Our target is an AraC family transcriptional regulator from Streptomyces.

Here is its sequence: MTTPALNLGAATTAQLAGQAWDAIRVPRSIGLLTLNILGARSGAVIEDGLALYWLVPIGTATGWDITGTTVLSAGARVSVPPARRMAGPGPFWRVCPGDTWLTDADTLRAAVEDAYQPEAAR

And here is our starting antibody Fv, with the heavy and light chains each numbered sequentially: VH: QVQLVQSGAEVKKPGASVKVSCKASGYTFTDYDMHWVRQAPGQGLEWMGYIHPGFGITKYNEKFRGKATMTSDTSASTAYMELSSLRSDDTAVYYCARLLDTSTDFEYWGQGTTVTVSS VL: DIVMTQSPSTLSASVGDRVTITCKASQDILFKLAWYQQKPGKAPKLLISDAFRLLSGVPSRFSGSGSGTEFTLTISSLQPDDFATYFCQQGYDAPLTFGQGTKLEIK

Every structure, and every verdict on whether an edit strengthens, weakens or preserves binding, is computed rather than measured.

## Mutant 1: heavy D31R

Let's begin in CDR-H1 with heavy D31R. The aspartate rests against the target's Y116 and hydrogen-bonds to it through its own backbone.

Under this edit, interaction with the target is predicted to be strongly favoured. The arginine keeps both contacts and also reaches target T67, lying against it and hydrogen-bonding to its backbone. That longer reach probably explains the gain, even though heavy D33 loses a hydrogen bond to target S29 and light K32 loses a salt bridge to target D48. This mutant becomes our baseline, the best design so far.

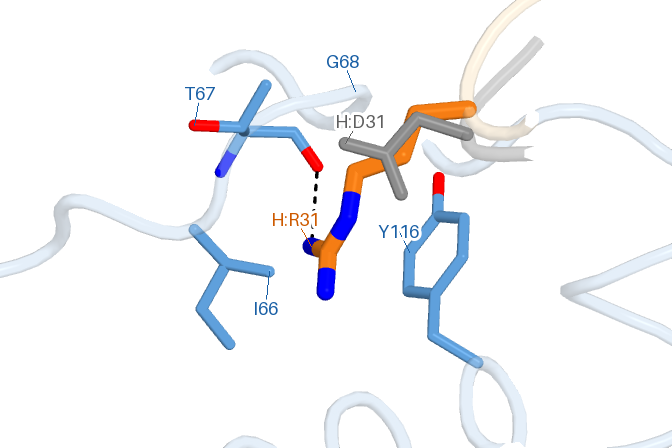
Heavy D31R, with the old side chain in gray, the new one in orange, and target I66, T67, G68 and Y116 in blue. Here and below, any dashes link polar atoms that lie close in one sampled model; the discussion ignores those that don't recur across predictions.

## Mutant 2: heavy R31Y/light L30Y

Now we put in two tyrosines. One replaces the arginine spanning target T67 and Y116, and the other replaces light L30, which sits in CDR-L1 against target T12, T13 and S79.

The computed verdict on this pair is sharply affinity-reducing. The complex cannot be modelled reliably, so we have no contacts to explain why. The rings may be hard to accommodate, but we can't blame either alone. We keep the baseline.

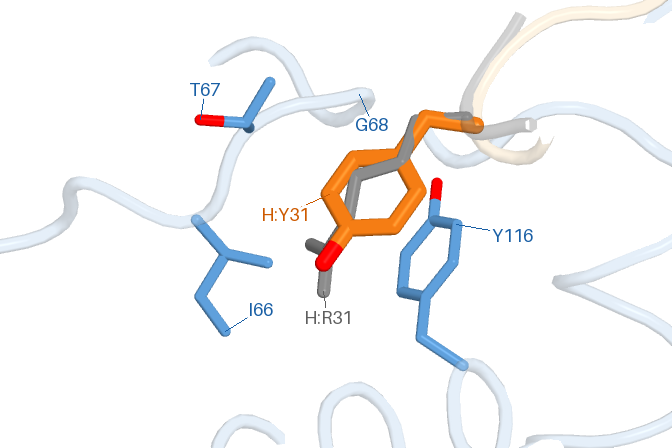
Heavy R31Y, shown with target I66, T67, G68 and Y116.

## Mutant 3: heavy D101N

Over in CDR-H3, heavy D101N removes a negative charge. The aspartate uses its backbone to hydrogen-bond with target R25 and T70.

Compared with the baseline, this edit produces about equivalent predicted binding. Asparagine makes the same bonds, and since they come from the main chain, the charge seems to matter little. We stay with aspartate.

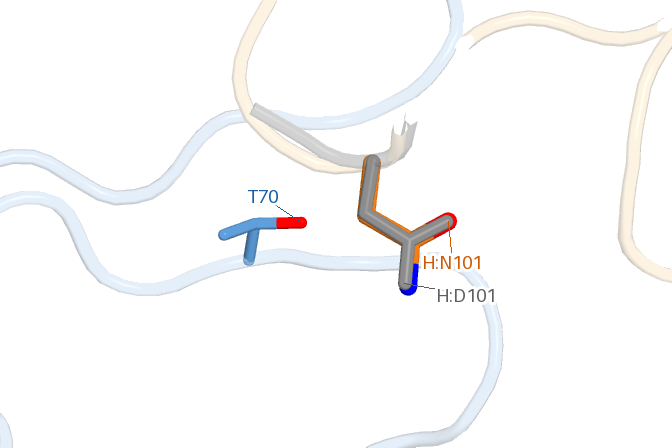
Heavy D101N beside target T70.

## Mutant 4: heavy T104D

Further along that loop, heavy T104D adds a negative charge. The threonine it replaces leans on target L50.

If we apply this edit, binding is expected to go up. The aspartate forms a salt bridge with target R25, nestles against target G49 and L50, and hydrogen-bonds to the latter's backbone. Around it, the heavy D33 and light K32 bonds we lost earlier return, and heavy W47 meets target L50, while heavy Y50 and T102 let go of target L50 and T70, respectively. Pairing a carboxylate with the target's arginine is a likely source of the gain. This is our new baseline.

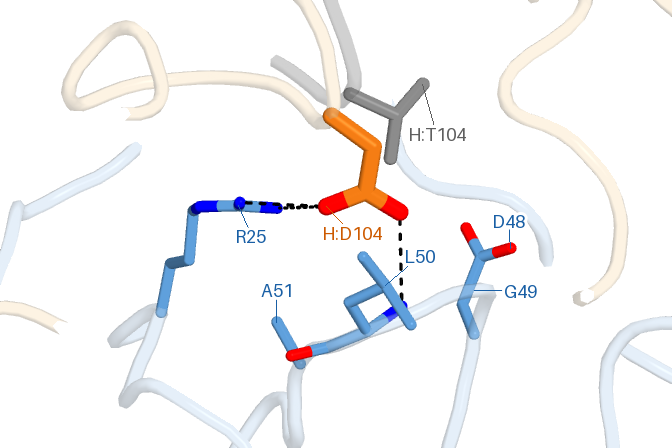
Heavy T104D among target R25, D48, G49, L50 and A51.

## Mutant 5: light F52H/D93Y

Turn to the light chain for F52H/D93Y. Light F52, in CDR-L2, only grazes target R77. Light D93, in CDR-L3, lies against target P89 and G90 and hydrogen-bonds to the glycine's backbone.

With these edits, the modelled interaction is essentially unaffected. The histidine gains a hydrogen bond to target R77, while the tyrosine stays against the loop but gives up the backbone bond. Heavy W47 also slips off target L50. Gains and losses may cancel, or each may be small, and we carry neither edit forward.

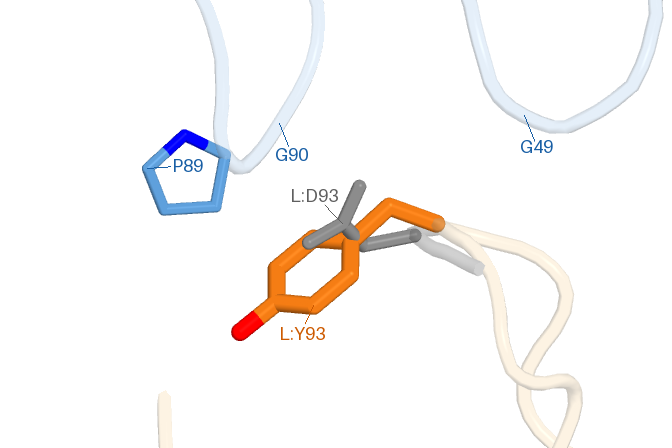
Light D93Y near target G49, P89 and G90.

## Mutant 6: heavy I57L/S103R

Next comes heavy I57L/S103R. The isoleucine, in CDR-H2, touches target S29, and the serine, in CDR-H3, bonds to target R25 through its backbone.

The prediction for this pair reads affinity-neutral. Leucine does much the same job as isoleucine. The arginine keeps the bond to target R25 and adds one to the backbone of target R77. Perhaps placing a positive charge near those arginines offsets the extra bond, though the contacts don't settle it. The baseline stands.

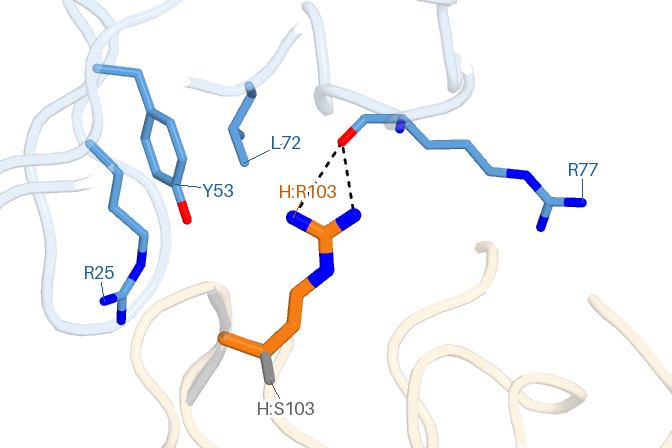
Heavy S103R with target R25, Y53, L72 and R77.

## Mutant 7: light L30I/G91Y

With light L30I/G91Y, we reshape the leucine beside target T12, T13 and S79, and put a ring on a CDR-L3 glycine that just brushes target G49.

Set against the baseline, this mutant gives far looser predicted binding. The isoleucine now contacts target T12 and A14, and the tyrosine, for all its size, only skims target L50. Across the interface, heavy D101 loses its bond to target T70 and heavy W47 leaves target L50, although light K32 gains a bond to target Y53. Bulk in place of glycine plausibly disturbs the fit, but the two edits aren't separated here. We drop both.

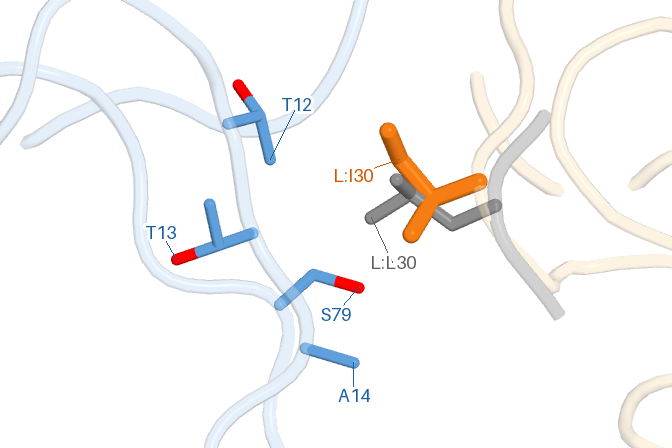
Light L30I beside target T12, T13, A14 and S79.

## Mutant 8: heavy F55N/light F52D

What happens when two phenylalanines turn polar? Heavy F55, in CDR-H2, lies against target I30, L33, A115, Q117, P118 and A121. Light F52 makes only glancing contact with target R77.

If we make both edits, predicted binding goes up. Light D52 forms a salt bridge with target R77. Heavy N55 keeps only faint contact with target S29, I30 and L33, while heavy I57 settles against L33. The salt bridge is a tempting explanation, but we can't credit either edit alone, and the contacts don't tell us why so much packing can be spared. Both edits join the baseline.

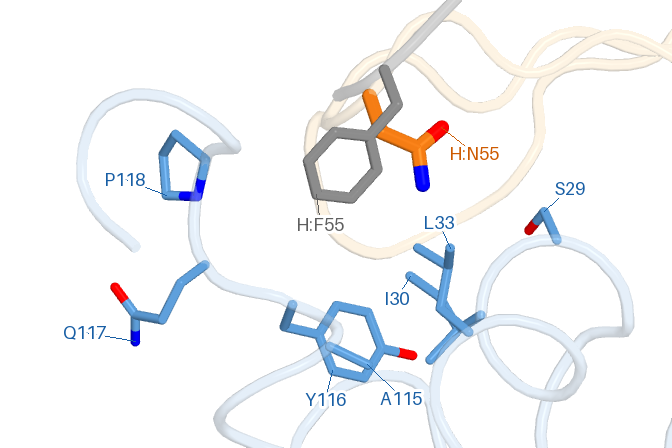
Heavy F55N with target S29, I30, L33 and the stretch from A115 to P118.

## Mutant 9: heavy D101N/light D52W

Now we remove two negative charges with heavy D101N/light D52W. The heavy aspartate has its backbone bonds to target R25 and T70, and the light one has that salt bridge to target R77.

In this mutant, the computed interaction is about unchanged. The asparagine preserves its backbone bonds, but the tryptophan hardly meets target R77, and light D50 loses its backbone bond to that arginine too. Since heavy D101N is neutral by itself in mutant 3, the salt bridge looks dispensable. We leave the baseline alone.

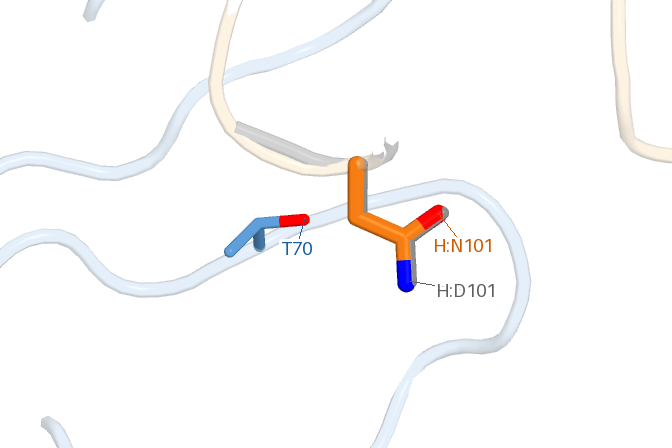
Heavy D101N, drawn with target T70.

## Mutant 10: heavy T28I

Back in CDR-H1, heavy T28I changes a threonine that scarcely reaches target T67.

The computed label here is affinity-neutral. Isoleucine does make fuller contact with target T67, but a small patch at the edge of the interface is presumably worth little. We keep threonine.

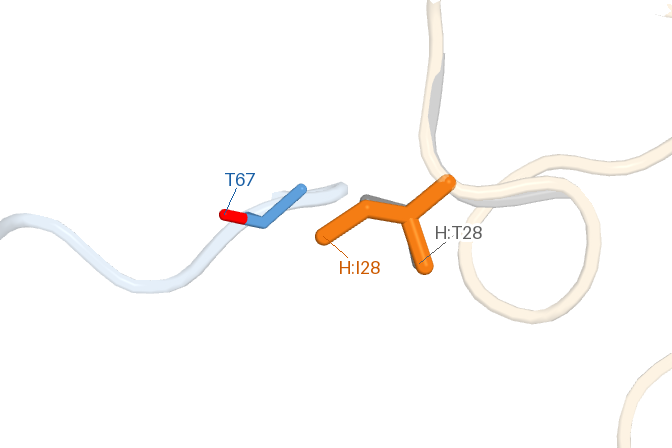
Heavy T28I next to target T67.

## Mutant 11: light L30V

Light L30V shortens the leucine that rests on target T12, T13 and S79.

Relative to the baseline, valine yields much the same predicted binding. It touches target T12, T13 and A14, while light F31 takes over the contact with target S79. So a smaller, branched side chain seems acceptable, which points suspicion in mutant 7 toward light G91Y, without proving it. The leucine stays.

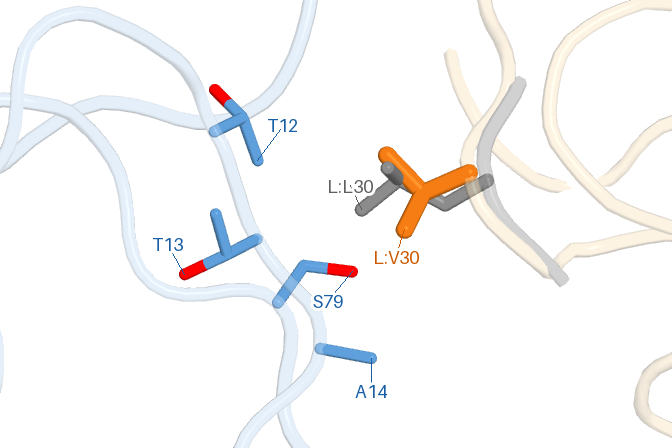
Light L30V with target T12, T13, A14 and S79.

## Mutant 12: light D93V

Light D93V replaces the aspartate that sits against target P89 and G90 and bonds to the G90 backbone.

If we make this swap, binding is expected to stay flat. Valine loses the bond and most of the contact, and light Y92 comes away from target G90. Tyrosine also forfeits that bond in mutant 5 with no net cost, so it probably contributes little. We don't take up the edit.

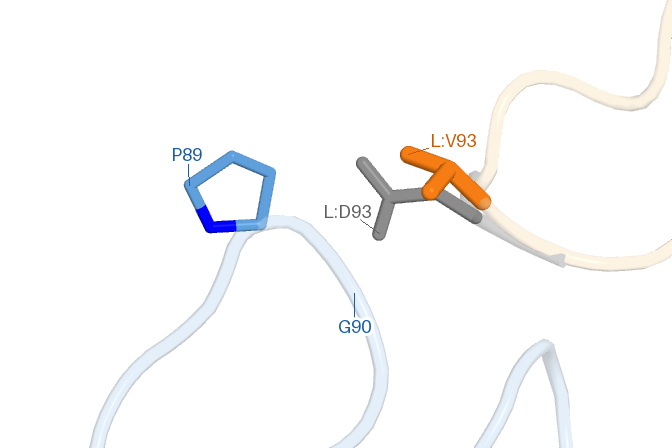
Light D93V beside target P89 and G90.

## Mutant 13: heavy Y32W

Heavy Y32W enlarges a CDR-H1 ring that lies along target T67 and G68.

Under this edit, the interaction is predicted to be largely unaffected. Tryptophan holds on to target G68 but not T67, so the larger ring apparently finds nothing more to grip. Tyrosine remains in the baseline.

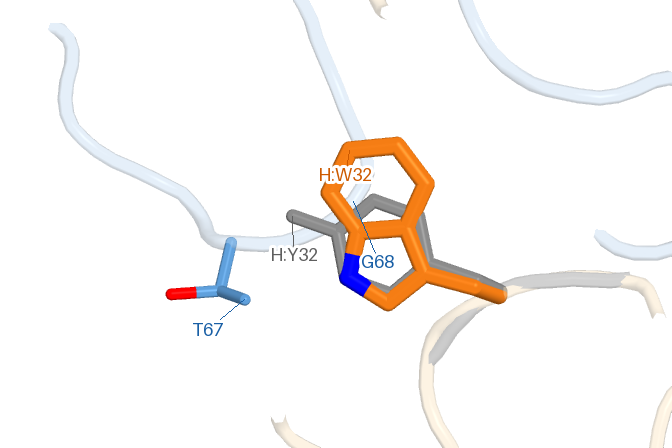
Heavy Y32W with target T67 and G68.

## Mutant 14: heavy S103E/light D52Q

Heavy S103E/light D52Q adds a negative charge in one place and removes one in another. The serine's backbone bonds to target R25, and the aspartate pairs with target R77.

The prediction classes this pair as affinity-neutral. Glutamate keeps the backbone bond without forming a salt bridge, and glutamine only brushes target R77. Elsewhere, heavy H52 meets target Y116 and light F31 leaves target V78. At heavy 103, serine, arginine and glutamate all make the same main-chain bond, which may be what counts there. We adopt neither edit.

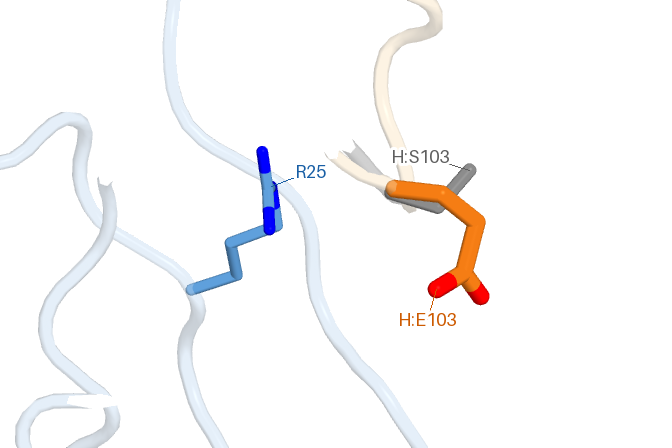
Heavy S103E next to target R25.

## Mutant 15: heavy Y32H

Heavy Y32H puts a smaller ring where tyrosine meets target T67 and G68.

Compared with the baseline, histidine gives roughly equivalent modelled binding. It makes only slight contact with either residue. Taken with the tryptophan result, that suggests ring size matters little here, and again we keep tyrosine.

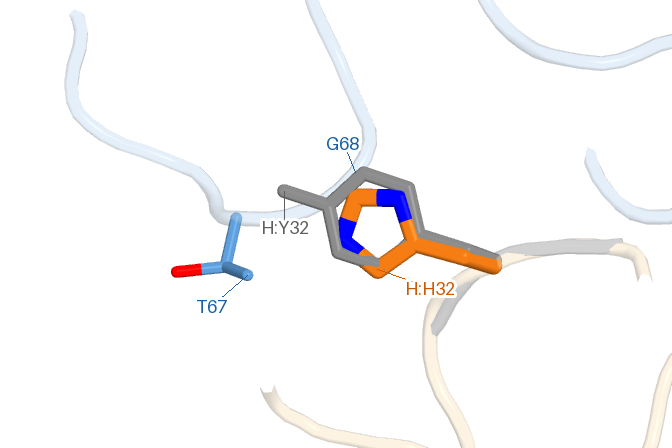
Heavy Y32H beside target T67 and G68.

## What this target wants

Our best design is therefore mutant 8, carrying heavy D31R/F55N/T104D and light F52D. It is predicted to bind far better than the start, with a confidently modelled interface.

Here is its sequence: VH: QVQLVQSGAEVKKPGASVKVSCKASGYTFTRYDMHWVRQAPGQGLEWMGYIHPGNGITKYNEKFRGKATMTSDTSASTAYMELSSLRSDDTAVYYCARLLDTSDDFEYWGQGTTVTVSS VL: DIVMTQSPSTLSASVGDRVTITCKASQDILFKLAWYQQKPGKAPKLLISDADRLLSGVPSRFSGSGSGTEFTLTISSLQPDDFATYFCQQGYDAPLTFGQGTKLEIK

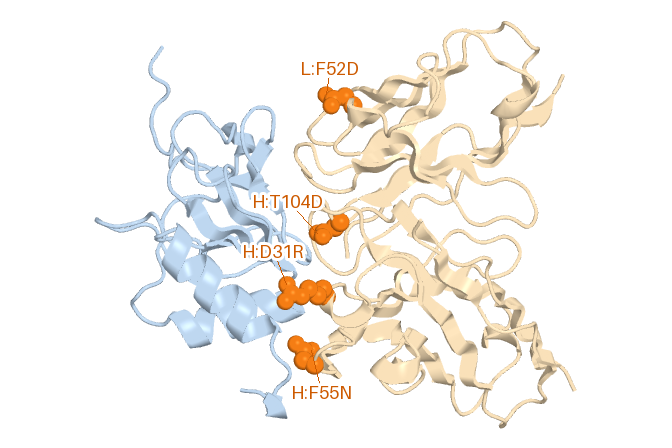
The whole final complex, with the target in pale blue, the binder in pale orange, and side chains that differ from the start as orange spheres.

So what do the predictions favour? Most clearly, they favour arginine at heavy 31, long enough to span target T67 and Y116, and aspartate at heavy 104, engaging target R25 and the L50 backbone. They also favour asparagine at heavy 55 together with aspartate at light 52. Because tryptophan and glutamine are tolerated at light 52, the small polar residue at heavy 55 may matter more, though it is never tested alone.

Around these, heavy D33 and H52 hydrogen-bond to target S29, light K32 pairs with target D48, and heavy W47 and light L96 give target L50 hydrophobic company. The rings of light F31 and Y92 rest on target R77 and P91, respectively. None of these binder positions is varied, so their importance is inferred from the structure. Heavy 101 and 103 work mainly through their backbones and accept the side chains tried, while heavy 28, 32 and 57 and light 93 also look tolerant.

As for what to avoid, the predictions argue against tyrosines at heavy 31 and light 30 together, and against tyrosine at light 91 alongside isoleucine at light 30. The choices they support are to keep heavy R31, use leucine or valine at light 30, and leave light 91 as glycine.